# Side-chain requirements for a nanobody against a DUF1353 protein

The site considered here, on a DUF1353 domain-containing protein from Hyphomicrobiales, poses a mixed chemical problem. Its strands and loops place acidic, basic, neutral polar and hydrophobic groups close together, so a binder must cover nonpolar surface while compensating the polar groups that it takes out of water.

The target sequence is: MRHNAFSDQIRLSRRFAGRFITNVIALAVATAAGCTSIDYQKLTTGEISGSLFVMWVGEGNNSGDGSFLFVPDPHDPLIFHRADPAAPGSTIKPGLMYTDGGSIPKIAQVFKGLSPWGYAPAYMIHDWIFIAHHCIVDGSTEKRFDQVRGIGFDDSAAILGEAIKALIATHQVAPNDVAPTAITAAVGSAVAKNLWDEKGACKSLQVSAKDIASAEAAIPGSTSKAQNLRTFQIPEAVTPSIRAVKPAKIIARLSF

The starting nanobody (VHH), of 120 residues, is: EVQLVESGGGLVQPGGSLRLSCAASGFILIRYVSSWVRQAPGKGLEWIGRIGLSGRTKYNPSLKSLVTISRDNSKNTLYLQMNSLRAEDTATYYCATQPHIQLAGDPDYWGQGTTVTVSS

In silico complex, binder last:
């Protein structure tokens, strides 16, 4: 009496949408048209320009892994360009955001000049679209999210595939039709749509004030908060706590 | 071994034009981000612009109307076209490249430079 295909489908749906998906909800999610709406093979090739830094912003209490940031270069920020300038989200300028790339710095001595980061720049663009979408849905009017305001869920999935094609076209990753197709299908799935539709997620996705200050200390102008630090003018007899801010450790610069 | 060699510098009259070349050897230029930088006598480095992996360019706003960066992939060569030259454009001009991924502590690669003198 082994597992059957129906129970495997329910188990897969529960993994993506959390651990308490009911059979009715899991079945509806598994049958939603969203998992067939994006055809990677037919997507246009996008273009990535500019630079970003990978920064380590402190040591966690466990094993010293800490947290990592993607930080756009303030003088040449990373921008994603869609092939059609009239498309929704024709340019996407990702902001400062957390990443879970903790083991990446140790593999920098890599494989014949291919990027050890794999699809990570494409994931950053996609994750930024999700972060910005959640903040817009939660009522944010911040200008840093403006380029995402016209992007629907299907475009968010398409843009990921277009960004992967950009990495292939500039020889950052090897040509591959299998993994990008599966990845694009997953981010276009009904489970991903449910995550896209969540309310109240913006706050937990934001970079902490401490880590913003650490990134600014490492690269001045890298955050929108630089003006606040400059206005702290006090007599020299006072040792301000701002001077104790530890600069984030720059691990790598990625340039397009 | 990576090598960058600038050429095409020299004496030019004000209002003239000049095209600098940067020949790359030991690597394929299209896989690198390439920049032009200059240093006037007694001054610091001034960034001119760059050409990215896709061929998209970006320029110093104060120089944008005067310069054009291009790349010939078949010759593995980077170019800087400069127009309407003035005395303040007298400088040593460098090409520099960096890989797509640059770890902390890894240097940019620089050429030796070529000198441009704008004088009547």
């Amino acid at each position: 009496m082994r597992h059957n295909a129906f129970s495997d489908q329910i188990r897969l749906s529960r993994r993506f949408a959390g651990r308490f998906i009911t059979n009715v909800i899991a079945l509806a999610v598994a049958t939603a048209a969203g998992c067939t709406s994006i055809d990677y093979q037919k997507l246009t090739t996008g273009e990535i320009s500019g630079s970003l830094f990978v920064m380590w912003v402190g040591e966690g209490n466990n094993s010293g892994d800490g947290s990592f940031l993607f930080v756009p270069d303030p003088h040449d920020p990373l921008i994603f360009h869609r092939a059609d300038p009239a498309a929704p989200g024709s340019t996407i300028k990702p902001g400062l955001m957390y990443t879970d790339g903790g083991s990446i710095p140790k593999i920098a001595q890599v494989f014949k000049g291919l990027s050890p980061w794999g699809y990570a720049p494409a994931y950053m663009i996609h994750d930024w679209i999700f972060i910005a979408h959640h903040c817009i849905v939660d009522g944010s009017t911040e200008k840093r999210f403006d380029q995402v305001r016209g992007i629907g869920f299907d475009d968010s999935a398409a843009i990921l595939g277009e960004a992967i094609k950009a990495l292939i076209a500039t020889h950052q990753v090897a040509p591959n039709d299998v993994a990008p197709t599966a990845i694009t299908a997953a981010v276009g799935s009904a489970v991903a749509k449910n995550l896209w539709d969540e309310k109240g997620a913006c706050k937990s996705l934001q970079v902490s004030a401490k880590d913003i200050a650490s990134a600014e200390a490492a690269i001045p102008g890298s955050t929108s908060k630089a003006q606040n630090l400059r206005t702290f003018q006090i007599p020299e007899a006072v040792t301000p706590s701002i001077r104790a801010v530890k600069p984030a450790k720059i691990i790598a610069r990625l340039s397009f | 071994e990576v090598q960058l060699v600038e050429s095409g510098g020299g004496l030019v009259q004000p209002g003239g034009s000049l095209r600098l070349s940067c020949a790359a050897s030991g690597f394929i230029l299209i896989r690198y981000v390439s920049s032009w930088v200059r240093q006037a006598p007694g001054k610091g480095l001034e960034w001119i612009g760059r050409i990215g992996l896709s061929g998209r360019t970006k320029y110093n706003p104060s120089l944008k109307s005067l310069v054009t960066i291009s790349r010939d992939n078949s010759k593995n060569t980077l170019y800087l076209q400069m127009n309407s030259l003035r005395a303040e454009d007298t400088a040593t001009y460098y090409c520099a490249t960096q890989p797509h991924i640059q770890l902390a502590g890894d240097p940019d690669y620089w050429g030796q430079g070529t000198t441009v003198t704008v004088s009547s």

Numbering is sequential along each chain and follows no antibody scheme. All structures and binding effects come from computation rather than measurement.

In the starting model, the binder's CDR3 runs along the target strand from Ile251 to Ser255, and CDR1 meets the end of that strand. CDR2 reaches target Glu47, Asp76, His81 and a patch formed by Thr170, Gln172 and Phe256. Each trial is compared with the parent sequence, meaning the best design up to that point.

## CDR2 and the strand-facing residues of CDR3

Should L53F be adopted, the target is predicted to be held far more weakly. Binder Leu53 rests against target Thr170, Gln172 and Phe256, whereas the phenylalanine variant cannot be placed with confidence. A rigid aromatic ring may fit this patch poorly, although there is no reliable structure to confirm it.

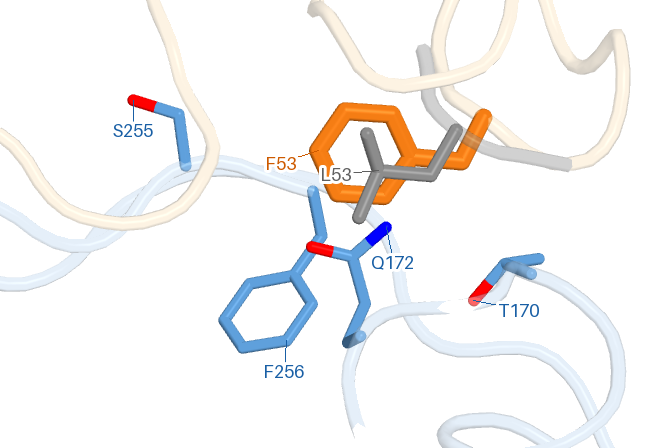
L53F is shown with target Thr170, Gln172, Ser255 and Phe256, the old side chain in gray, the new one in orange and target residues in blue. The close-ups each come from a single predicted structure, whose polar contacts are dashed; a bond that most other predictions lack is treated as absent in the text.

The binder is next changed by Q98R, and what follows is a large enhancement of predicted binding. Binder Gln98 hydrogen-bonds to target Arg253 and Ser255. Arginine keeps the bond to Ser255, adds one to target Ser51 and lies against Arg253, while binder Arg50 loses its bond to the backbone of target Phe256. The reach and hydrogen-bonding capacity of arginine seem to outweigh the nearby like charge. Q98R enters the parent sequence.

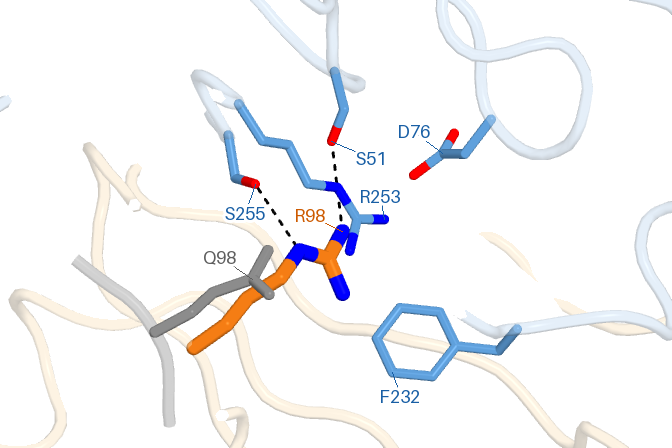
Q98R is shown with target Ser51, Arg253 and Ser255.

If we introduce L53G/R56Q, we expect much looser binding. Glycine removes nearly all the packing of binder Leu53 on target Thr170 and Phe256. Binder Gln56 still hydrogen-bonds to target Glu47 but cannot reproduce the salt bridge made by Arg56, and the bridge from binder Lys58 to target Asp76 also disappears. Lost packing and lost charge pairing may both contribute.

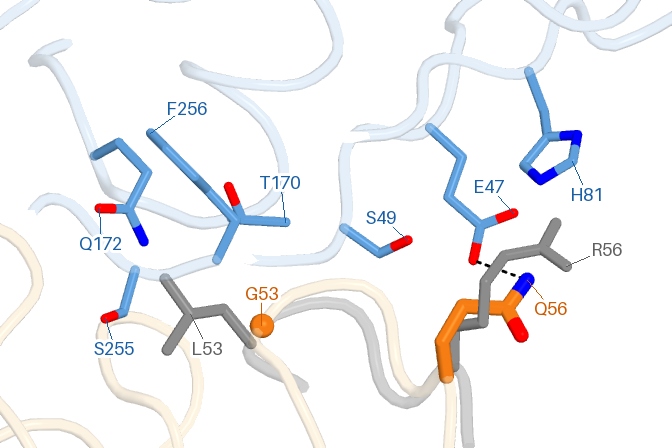
L53G/R56Q is shown with target Glu47, Ser49, His81, Thr170 and Phe256.

For R56K/Q102M, modelled binding deteriorates sharply relative to the parent sequence. In the parent, binder Arg56 pairs with target Glu47, and binder Gln102 makes a backbone hydrogen bond with target Arg253. The variant yields no dependable arrangement, so contacts cannot apportion the loss.

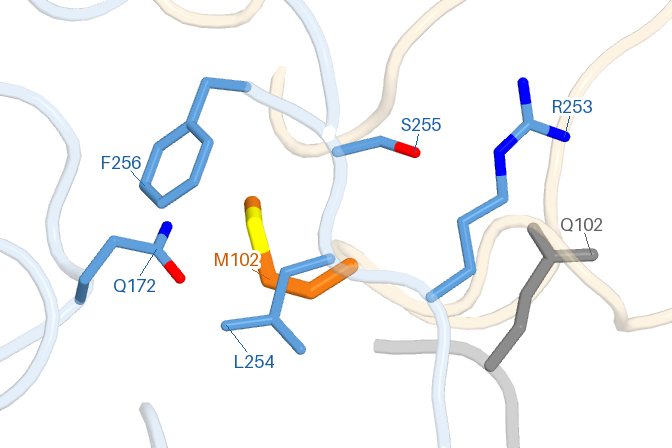
Q102M is shown with the variant laid onto the parent's pose, near target Arg253, Leu254 and Ser255.

Should R56K be adopted alone, the target is again predicted to be held far more weakly. Binder Lys56 touches target Glu47 and hydrogen-bonds to target His81, but the salt bridge is gone. Positive charge therefore appears insufficient, and the pairing probably depends on the length and planar guanidinium group of arginine.

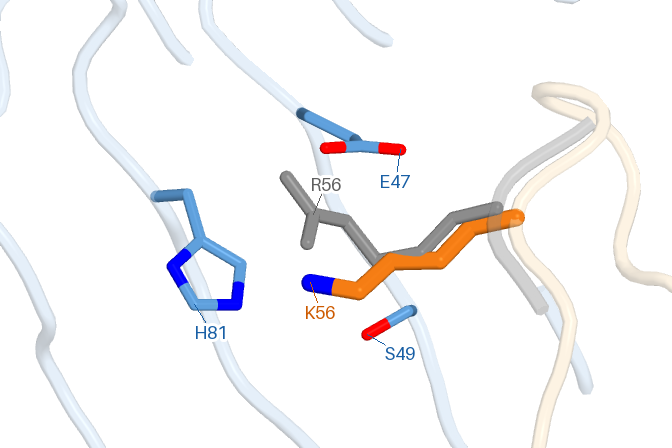
R56K is shown with target Glu47, Ser49 and His81.

## CDR3 along the terminal strand

The binder is changed by I101Q/L103I, with essentially no net effect on computed binding. Binder Ile101 only grazes the target, whereas Gln101 hydrogen-bonds to target Trp117 and rests on Leu254. Binder residue 103 stays marginal in either form. Elsewhere, binder Arg31 and His100 gain contacts, but the backbone bond from binder Ala104 to target Ile251 is lost. These changes may cancel, and neither substitution is kept.

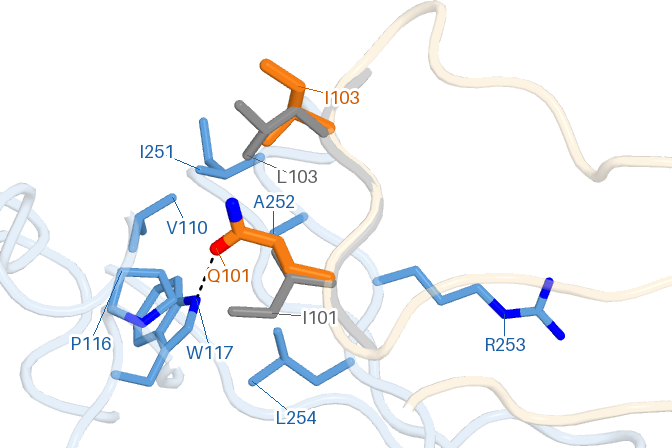
I101Q/L103I is shown with target Trp117, Ile251, Ala252 and Leu254.

If we introduce R98K/H100P, the prediction is looser binding. Binder Lys98 remains beside the like charge of target Arg253 but lacks arginine's hydrogen bonds to Ser51 and Ser255. Binder Pro100 preserves the backbone pairing with target Ser255, while giving up histidine's side-chain hydrogen bonds and its packing on target Phe256. This trial alone cannot separate the two effects.

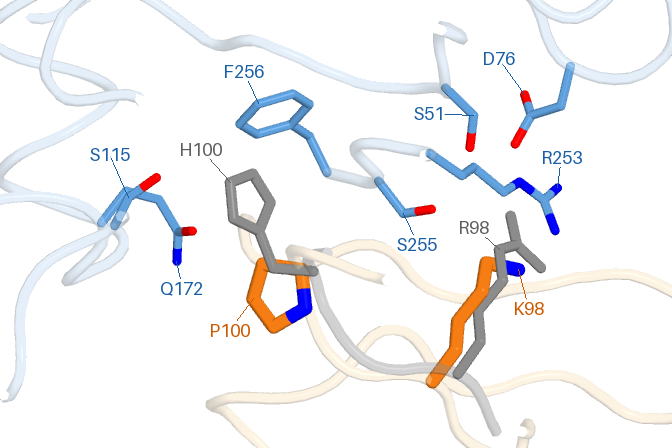
R98K/H100P is shown with target Ser51, Gln172, Arg253, Ser255 and Phe256.

For H100L/A104M, predicted binding deteriorates greatly. Binder Leu100 covers target Gln172 and Phe256 as histidine does, but its side chain cannot hydrogen-bond. Binder Met104 keeps the backbone bond to target Ile251 and adds packing on Ile250 and Ile251. Binder Arg98 also loses its bond to target Ser51, which suggests that the added nonpolar contact does not repay the disturbance to the polar network.

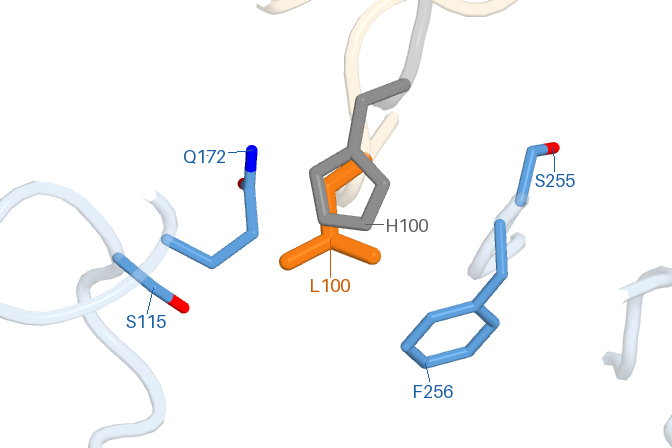
H100L is shown with target Ser115, Gln172, Ser255 and Phe256.

## CDR1 and the neighbouring CDR3

Should I30S be adopted, the target is expected to be held more tightly. Neither isoleucine nor serine at binder position 30 makes persistent contact with the target, so direct contacts do not explain the gain. Binder Arg31 now rests on target His171, and binder Arg56 on target Ser49, which may reflect a small adjustment of the loops. I30S joins Q98R in the parent sequence.

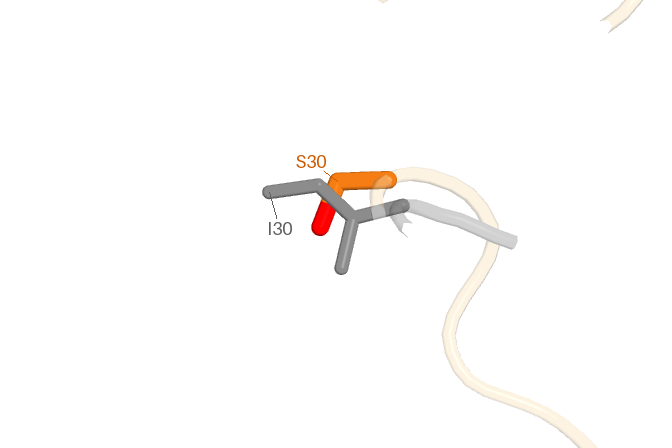
I30S is shown, with no target residue near enough to be drawn.

The binder is changed by R98Q/L103F, and severe impairment is predicted to follow. The parent's Arg98 bonds to target Ser51 and Ser255, and its Leu103 brushes target Ile251 and Ala252, but the variant has no trustworthy bound model. The loss is consistent with undoing Q98R, although the phenylalanine may contribute.

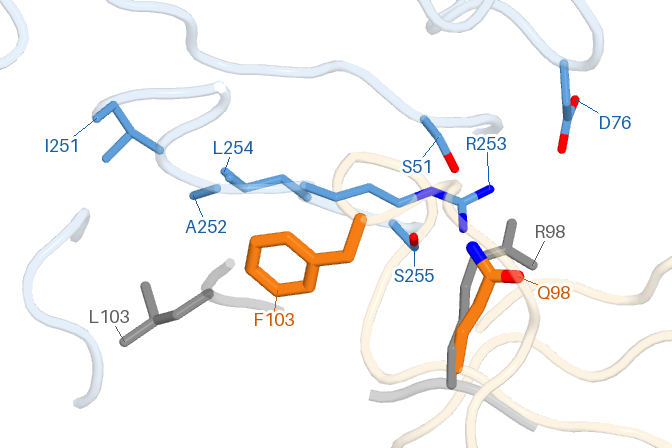
R98Q/L103F is shown with the variant laid onto the parent's pose, near target Ser51, Ile251, Ala252, Arg253 and Ser255.

If we introduce V33I/H100P, we see tighter binding in the model. Binder Ile33 lies against target Ser255 and Phe256 as valine does, with an extra methylene group. Binder Pro100 again sheds histidine's side-chain bonds and Phe256 contact while keeping the backbone pairing, and binder Arg98 loses its packing on Ser255 but retains its hydrogen bonds. Isoleucine may fill the space better and proline may stiffen the loop, though neither is tested alone. Proline is at least tolerated here, which casts suspicion on the lysine in R98K/H100P. Both V33I and H100P are carried forward.

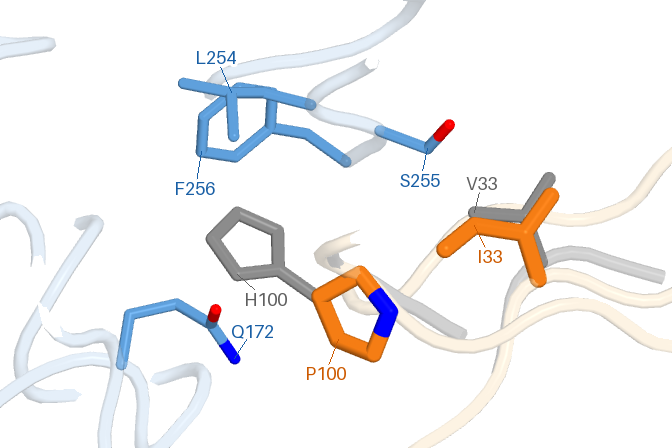
V33I/H100P is shown with target Gln172, Leu254, Ser255 and Phe256.

## The contact face and its periphery

For R56A/Q102P, computed binding deteriorates markedly. Binder Ala56 loses arginine's contacts with target Glu47, Ser49 and His81. Binder Pro102, which has no backbone amide hydrogen, no longer pairs with target Arg253 and instead meets target His126, Phe130, Ala192 and Leu195 in a different pose. Removing both anchors probably destabilises the original arrangement.

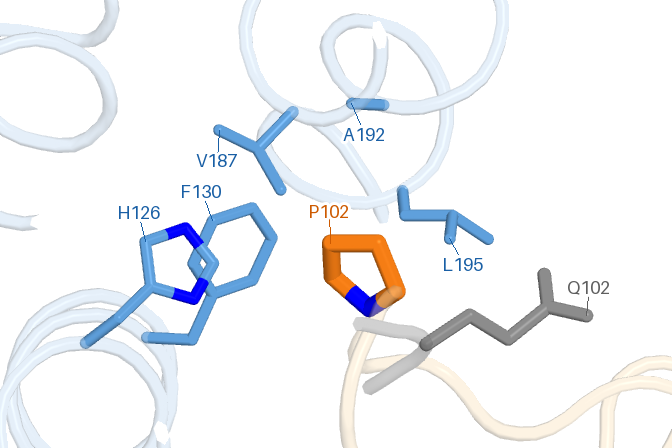
Q102P is shown with the parent binder laid onto the variant's pose, near target His126, Phe130, Ala192 and Leu195.

Should L53R be adopted, the target is predicted to be held more weakly. Binder Arg53 keeps leucine's packing partners and adds a hydrogen bond to the backbone of target Thr170. However, binder Lys58 and Pro100 lose their packing on target Asp76 and Gln172, respectively. The aliphatic stem of arginine may partly imitate leucine, while its charged end is harder to accommodate.

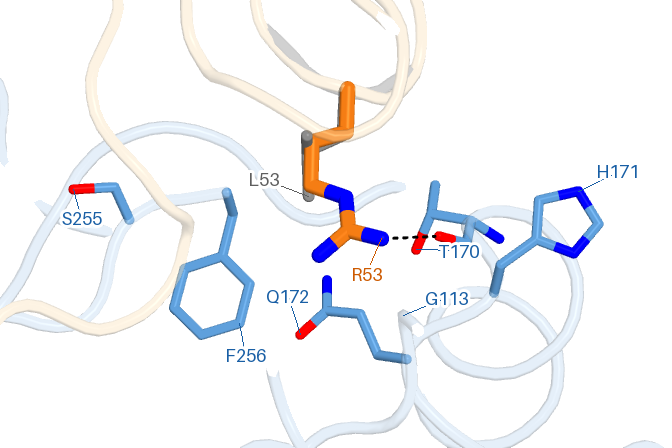
L53R is shown with target Thr170, His171, Gln172 and Phe256.

The binder is changed by I28P/R98Q, and what follows is a large computed impairment. Binder position 28 has no lasting target contact in either form. Binder Gln98 bonds to target Ser255 but loses Ser51 and the packing on Arg253. This agrees with the other trials at position 98, although an effect of proline on CDR1 cannot be excluded.

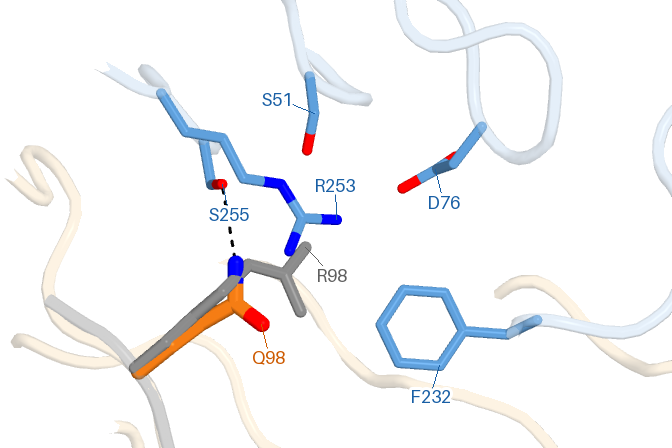
R98Q is shown with target Ser51, Arg253 and Ser255.

If we introduce Y32H, predicted binding stays roughly steady. Neither ring at binder position 32 engages the target consistently, and the loss of packing between binder Lys58 and target Asp76 has little apparent cost. The parent sequence is retained.

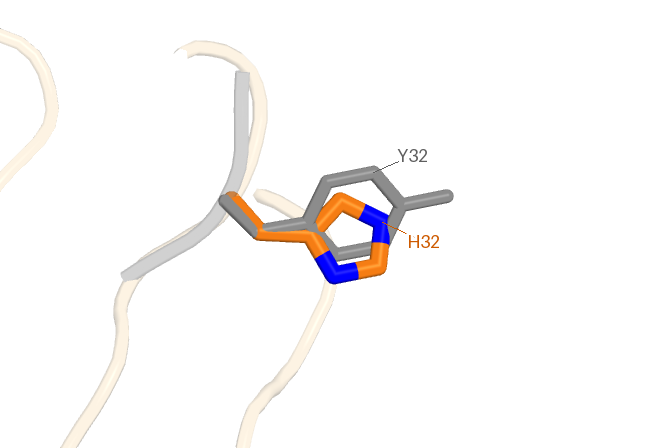
Y32H is shown, with no target residue near enough to be drawn.

## The interface as a whole

The best design carries I30S/V33I/Q98R/H100P. Its interface is modelled with confidence, and it is predicted to bind far better than the starting nanobody.

Its sequence is: EVQLVESGGGLVQPGGSLRLSCAASGFILSRYISSWVRQAPGKGLEWIGRIGLSGRTKYNPSLKSLVTISRDNSKNTLYLQMNSLRAEDTATYYCATRPPIQLAGDPDYWGQGTTVTVSS

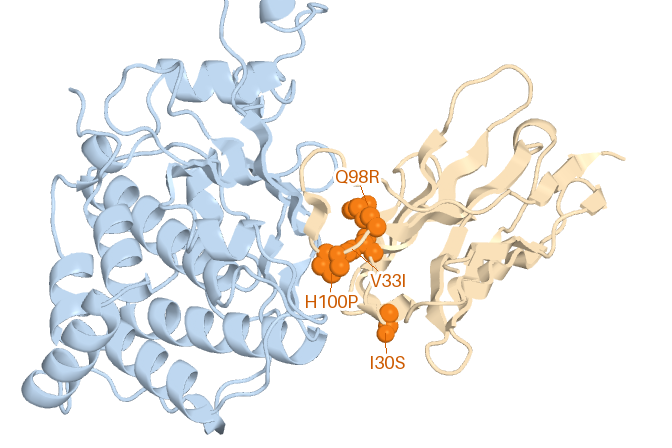
The whole final complex is shown with the target in pale blue, the binder in pale orange and the side chains that differ from the start as orange spheres.

The predictions favor an interface carried by binder positions 53, 56 and 98. Position 53 is best served by leucine, a medium-sized aliphatic side chain, against target Thr170, Gln172 and Phe256. Position 56 favors arginine, which forms the salt bridge to target Glu47. Position 98 also favors arginine, which bonds to target Ser51 and Ser255 despite the neighbouring Arg253.

Around these, the favored models keep the backbones of binder residues 100 and 102 paired with target Ser255 and Arg253, and binder Arg50 paired with target Asp76. They also prefer binder Ile33 and Pro100 in combination, and serine over isoleucine at position 30.

The predictions argue against glycine, phenylalanine or arginine at binder position 53, against treating lysine or glutamine as a stand-in for arginine at 56 or 98, and against adding hydrophobic bulk to CDR3 at the expense of its hydrogen bonds, although several of these cautions rest on paired substitutions.